Q: The target is a phage tail fiber assembly protein from Obesumbacterium proteus: MEFFNITDARYTDTLKTAVGCMVSLGRADAELVPFTACMDDIEDYGRIFYQDLIAGKYGEIQSYIEPTLTSGEAESIKSNKLSEATIIISTLQDAIDLEMATDEEPAQLKAWKTYRVLLSRADTSHAPNIDWPPIPA
The starting design is an 88-residue minibinder: GRVVEYLKRLLWRRVEINLRRQYRPGQIRSVELRPAGRGRSVLEVVVSVEEGVSDERIEEIRRIAEAMIRAYGLENEVEAVVVKRRRR

In silico complex, binder last:
């Protein structure tokens, strides 16, 4: 894979683990597409490109701009967290119901139920400033 | 053959990485590669997005995925990109 016409390079996070840019892939006359080069990219060419970007081969990389989380996005995140918690609670409840629970699992069930209650009450209308409850240990 | 199957795996994983890194958590639900229809050998990339994702963003996601298919030289193996909202 070859990279051409690299522009608009910007970090994707404060820890600088990846760089997003616009590039032409494979041929210099290919259309520009967004590409994310990750430090731990799944492909060798992606990891190499990340290192070249960090080394300054293609110019300066702009600082991360934190995107503003919308209320719609926040509601989707909350829905996913609730679904995940429900699966965990159901499994713990099954273990108790089947008399297969470890000594720790009743307390874990209580912690996850508490988390789910707090999560259900999280106010997403004030995105991006949302107080998510901490995930149980 | 085997080369085509390898490229198909790279395509959908690369599309997923780019879309998830391009957009915030809570926008991209899944990225899948599947037959374009029953009994067809050509494939489609299916991107499932969350309910709150705008029509403008859906079109942008589709264009990015289509451009990546062209960049990997897979236009003949992948017929379409389908972007749809999460059911429910």
């Amino acid at each position: 894979m070859e990279f051409f016409n690299i522009t608009d390079a910007r970090y994707t996070d404060t820890l600088k683990t990846a760089v997003g840019c616009m590039v032409s892939l494979g041929r210099a006359d290919a259309e520009l597409v967004p590409f994310t080069a990750c430090m731990d990219d799944i492909e060798d060419y992606g990891r190499i490109f990340y290192q070249d970007l960090i080394a300054g081969k293609y110019g300066e990389i702009q600082s991360y701009i934190e995107p503003t989380l919308t209320s719609g996005e926040a509601e989707s995140i909350k829905s996913n967290k609730l679904s995940e918690a429900t699966i965990i609670i159901s499994t713990l409840q099954d273990a108790i119901d089947l008399e297969m629970a470890t000594d720790e699992e009743p307390a874990q069930l209580k912690a996850w139920k508490t988390y789910r209650v707090l999560l259900s009450r999280a106010d997403t209308s004030h995105a991006p400033n949302i107080d998510w409850p901490p995930i149980p240990a | 053959g085997r080369v085509v199957e390898y490229l198909k795996r790279l395509l959908w994983r690369r599309v997923e990485i780019n879309l998830r890194r391009q957009y915030r958590p809570g926008q991209i639900r899944s990225v899948e590669l599947r037959p374009a229809g029953r009994g067809r050998s050509v494939l489609e990339v299916v991107v499932s997005v969350e309910e709150g994702v705008s029509d403008e963003r859906i079109e942008e996601i589709r264009r990015i995925a289509e451009a990546m298919i062209r960049a990997y030289g897979l236009e003949n193996e992948v017929e379409a990109v389908v972007v749809k909202r999460r059911r429910r």
How does it sit?

A: Every structure and outcome here comes from prediction, with nothing measured in a lab. The binder's first helix lies against a target strand, where its Asn18 hydrogen-bonds to the backbone of Pro34 and Thr36. Nearby, binder Leu10, Arg13 and Arg14 meet target Glu43, Ile42 and Asp41, respectively. The binder's loop residues Arg24 and Gln27 reach target Glu73, while Ala67 in its second helix rests against target Glu31 and Val33.

Q: What does R57Q do?

A: It is predicted to boost binding, and the mutant becomes the parent sequence. Arg57, in the second helix, has no stable target contact. The shorter glutamine hydrogen-bonds to and packs against target Glu73, and binder Glu51 gains contact with target Asn80. Reach and geometry may matter more here than positive charge.

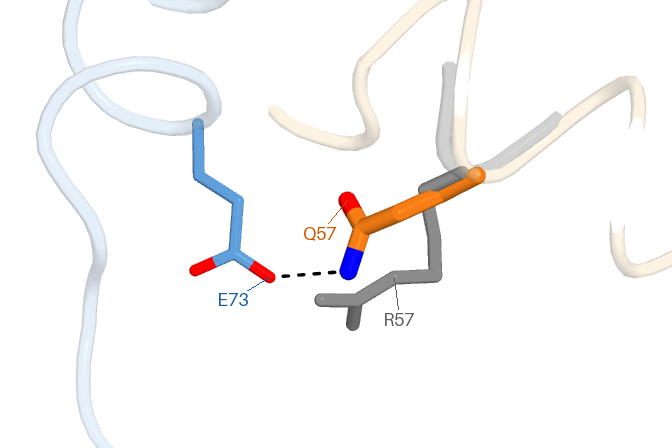
R57Q beside target Glu73, with the old side chain gray, the new one orange and target residues blue. In every panel, a dashed line is a polar contact in that particular model; a bond that most other predictions lack is treated as absent in the text.

Q: And R24L, in the loop?

A: Predicted binding is about level, so the parent sequence stays. Leucine gives up arginine's salt bridge to target Glu73 and its packing on Pro67 and Thr68. New contacts from binder Asn18 and Gln22 may compensate.

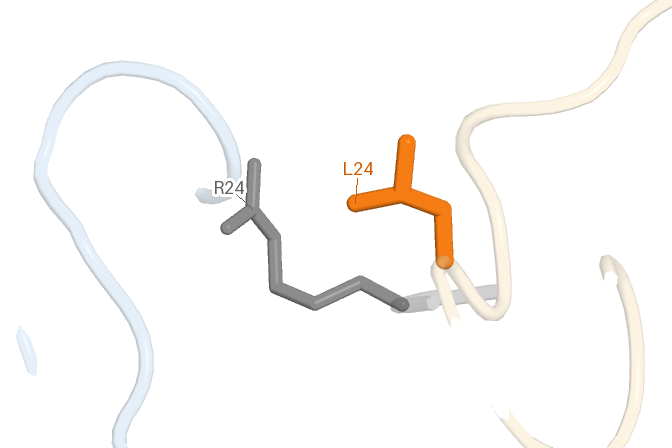
R24L, with no target residue close enough to draw.

Q: What about R24W?

A: It comes out behind in the prediction and is dropped. Tryptophan packs against target Pro67 and Leu69 but loses the salt bridge, and binder Glu51 and Gln57 lose packing contacts. Since leucine is tolerated without that bridge, the bulky ring is the likelier problem.

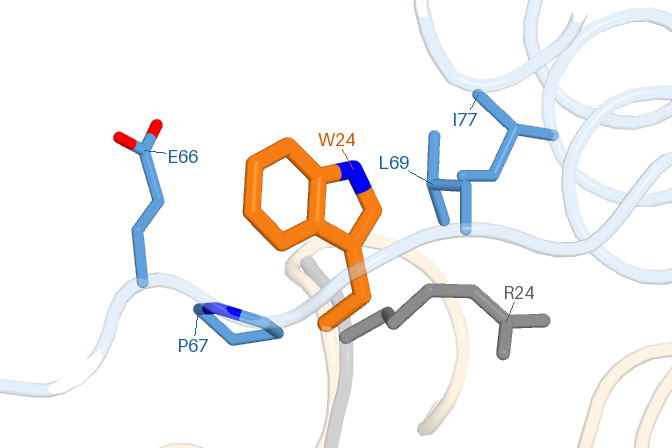
R24W near target Glu66, Pro67, Leu69 and Ile77.

Q: How does Q22K fare?

A: It is predicted to bind better and is carried forward. Both side chains, on the first helix, only graze target Pro67. Binder Tyr72 regains contact with target Met1, but the contacts offer no clear explanation.

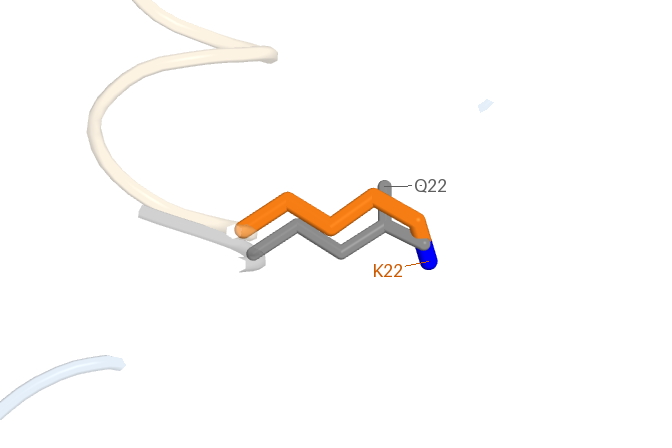
Q22K, with no target residue within drawing range.

Q: What happens with A67L?

A: The prediction is essentially unchanged, and the mutation is set aside. Alanine only brushes target Glu31 and Val33, whereas leucine packs against Glu31. Elsewhere, gains and losses seem to cancel.

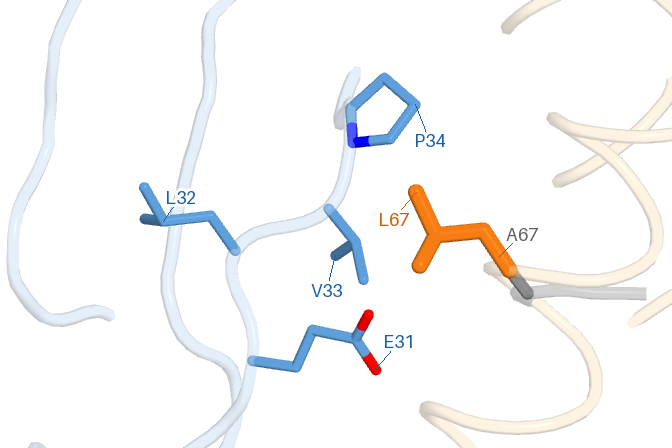
A67L beside target Glu31, Leu32, Val33 and Pro34.

Q: And Q27H+A67L?

A: The pair comes out ahead in the prediction, giving a new parent sequence. His27 keeps glutamine's hydrogen bond to target Glu73 and adds packing against it. Leu67 now covers target Glu31, Val33 and Pro34. Because A67L alone is neutral, histidine probably contributes, though it may need the leucine.

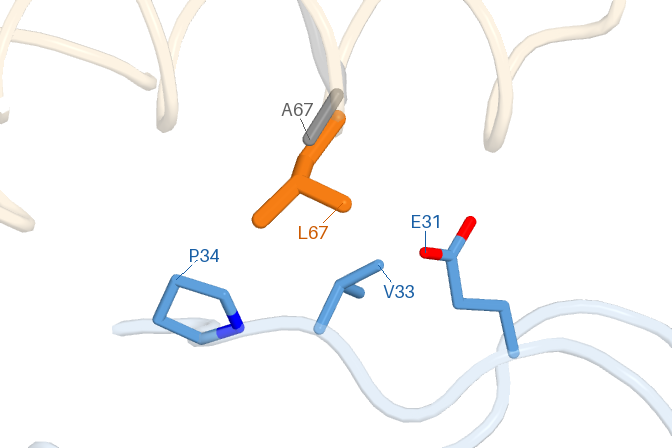
A67L, from Q27H+A67L, against target Glu31, Val33 and Pro34.

Q: What does R24T+L67F do?

A: It is predicted to diminish binding sharply and is not kept. In the parent sequence, Arg24 binds target Glu66, Pro67 and Leu69, and Leu67 lies on the patch around Val33. The mutant has no reliable placement. Threonine may be too short or phenylalanine too large, but this pair cannot separate them.

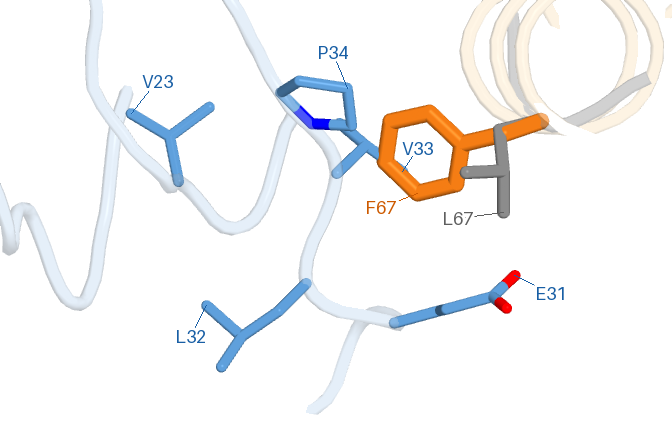
L67F, from R24T+L67F, laid onto the parent's pose near target Glu31, Val33 and Pro34.

Q: How about L10E, on the first helix?

A: It falls far behind in the prediction and is discarded. Leu10 packs against target Ile42, while the glutamate mutant finds no dependable binding position. It probably suffers from losing a hydrophobic contact and placing negative charge near target Glu43.

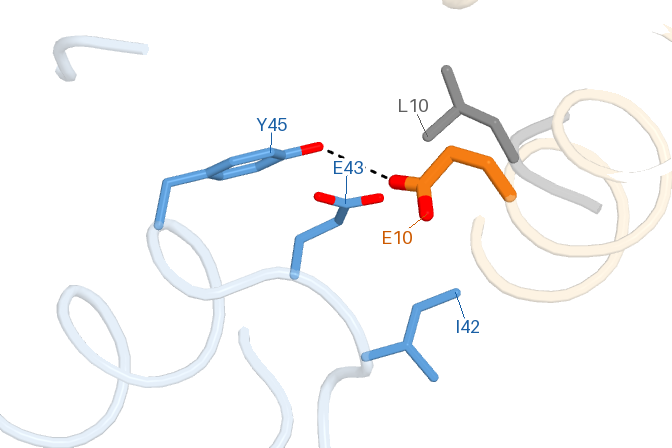
L10E near target Ile42, Glu43 and Tyr45.

Q: And N18A?

A: It is predicted to bind much worse, so Asn18 stays. That side chain hydrogen-bonds to the target backbone from Pro34 to Thr36, and to Thr36's side chain. Alanine's methyl cannot do this, and the modelled complex becomes uncertain. An amide, both donor and acceptor, seems well suited to an exposed strand.

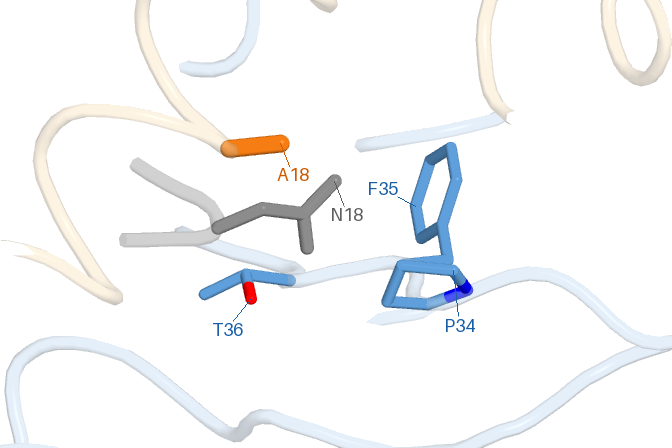
N18A laid onto the parent's pose beside target Pro34, Phe35 and Thr36.

Q: What about N18R+L67M?

A: The pair is predicted to diminish binding greatly and is dropped. No trustworthy arrangement emerges. Arginine is probably too long to reproduce Asn18's hydrogen bonds, though methionine's effect on the Leu67 packing cannot be separated out.

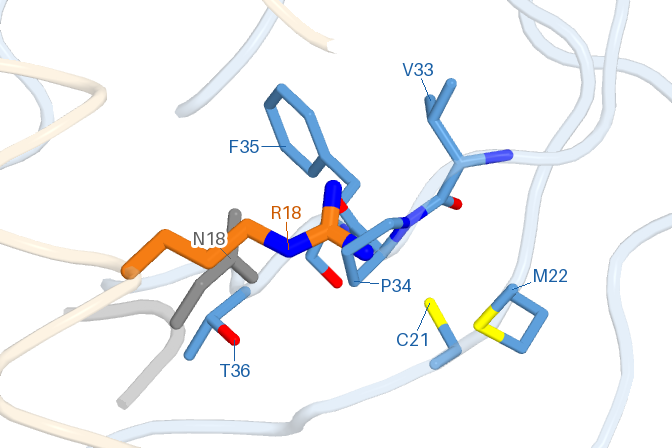
N18R, from N18R+L67M, laid onto the parent's pose near target Met22, Pro34, Phe35 and Thr36.

Q: How does R24E+Y72F come out?

A: Far behind in the prediction, leaving the parent sequence in place. The binder shifts, and Glu24 keeps none of arginine's contacts, perhaps repelled by target Glu66 and Glu73. Phe72, in the second helix, still packs against target Met1 and Tyr45 and adds Leu25 and Phe35, but loses tyrosine's hydrogen bond to Tyr45. Either mutation could be responsible.

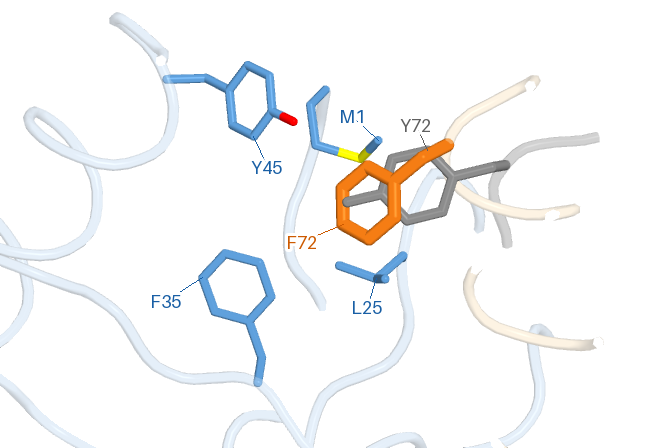
Y72F, from R24E+Y72F, among target Met1, Leu25, Phe35 and Tyr45.

Q: What does S41A do?

A: It is predicted to boost binding and joins the parent sequence. Neither serine nor alanine, on the binder's second strand, holds a target contact. Binder Leu10, Arg13 and Arg14 gain contacts with target Glu43, Ile42 and Thr36 while other contacts go, so the effect is presumably indirect.

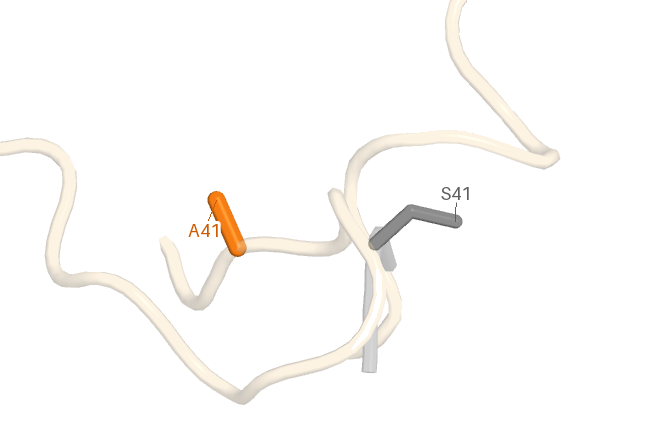
S41A, with no target residue near enough to show.

Q: And L67F alone?

A: It is predicted to bind far worse, and leucine stays. Phenylalanine trades packing on target Glu31 and Val33 for Pro34, and binder Arg13, Asn18 and Tyr72 lose contacts. The rigid ring apparently fits poorly where alanine and leucine both fit, which could also explain R24T+L67F.

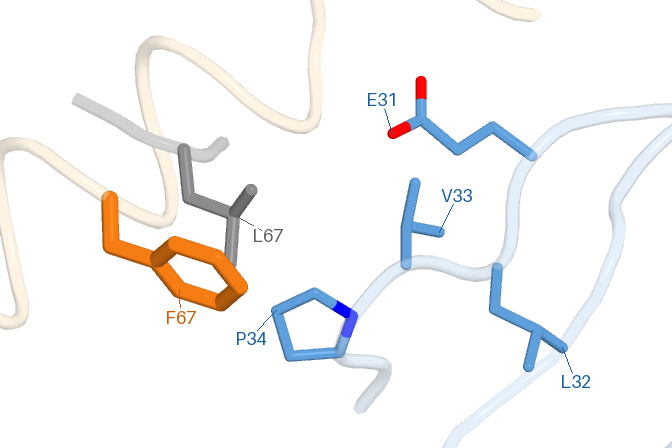
L67F beside target Glu31, Leu32, Val33 and Pro34.

Q: What happens with R21Q+L67D?

A: It comes out far behind in the prediction and is not retained. On the first helix, Gln21 still touches target Thr12 but lacks arginine's salt bridge to Asp13 and hydrogen bonds to Thr12 and Thr17. Asp67 loses leucine's packing, perhaps repelled by target Glu31, and the binder shifts. The loss cannot be assigned to either mutation alone.

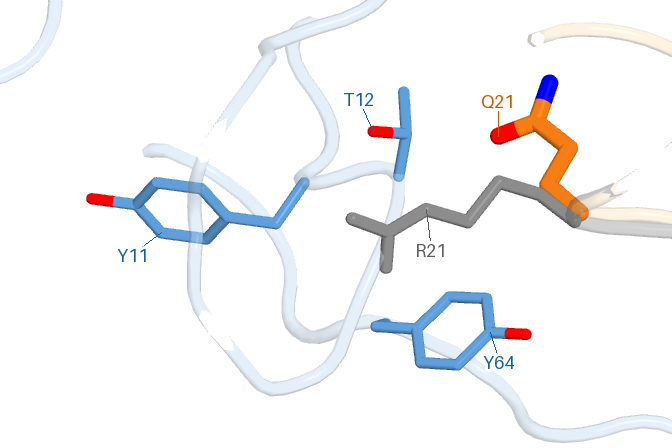
R21Q, from R21Q+L67D, near target Tyr11, Thr12 and Tyr64.

Q: How about I17A?

A: Predicted binding holds roughly steady, and the parent sequence is unchanged. Alanine touches target Thr36 as isoleucine does, so this first-helix position seems not to need the bulk.

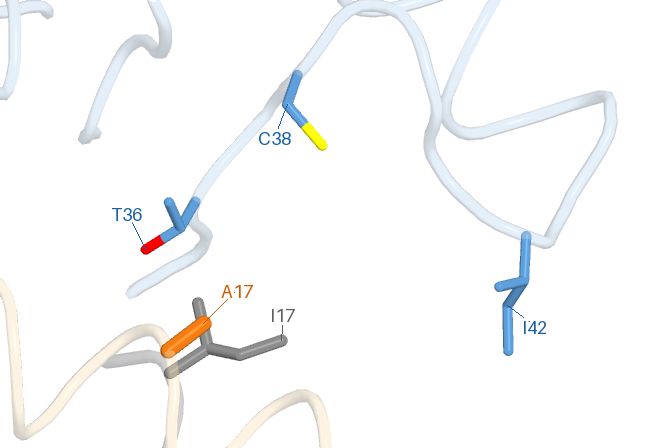
I17A near target Thr36, Cys38 and Ile42.

Q: And R13K?

A: It is about even in the prediction and is not adopted. Lysine packs against target Ile42 just as arginine does, suggesting that either long side chain serves.

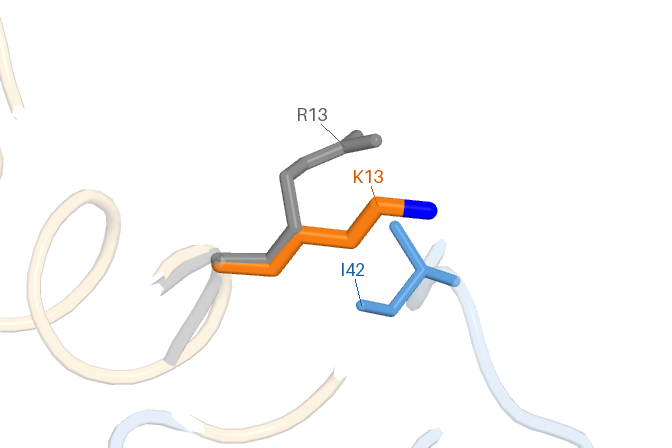
R13K against target Ile42.

Q: Which design is best overall?

A: The one carrying Q22K+Q27H+S41A+R57Q+A67L, which has a confidently modelled interface and is predicted to bind far better than the start: GRVVEYLKRLLWRRVEINLRRKYRPGHIRSVELRPAGRGRAVLEVVVSVEEGVSDEQIEEIRRIAELMIRAYGLENEVEAVVVKRRRR

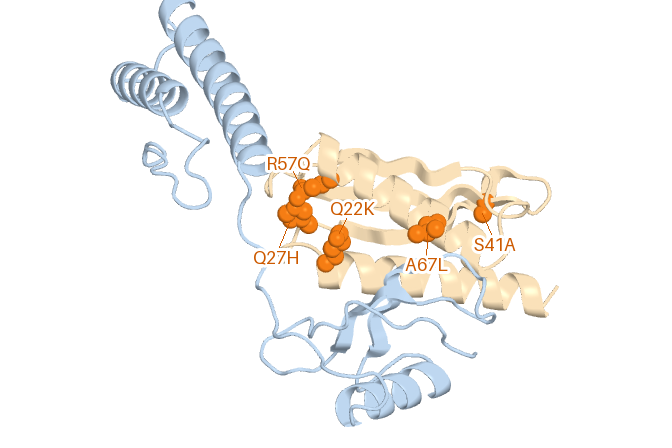
The final complex, with the target pale blue, the binder pale orange and side chains that differ from the start as orange spheres.

Q: What does this target want from a binder?

A: The predictions favor a short amide at binder position 18 to hydrogen-bond with the target's Pro34–Thr36 strand, and leucine at 10 beside target Ile42 and Glu43. They favor neutral hydrogen-bonding side chains, His27 and Gln57, against target Glu73, and leucine or alanine at 67 over target Glu31 and Val33. Binder Arg14 and Arg21 pair with target Asp41 and Asp13, though neither is changed alone. Lys22 and Ala41 are favored for unclear reasons, while positions 13, 17 and 24 tolerate lysine, alanine and leucine, respectively.

The predictions argue against removing the amide at 18, glutamate at 10, and large aromatic rings at 24 or 67. Acidic residues at 24 and 67 also look risky near the target's glutamates, though that evidence comes only from paired mutations.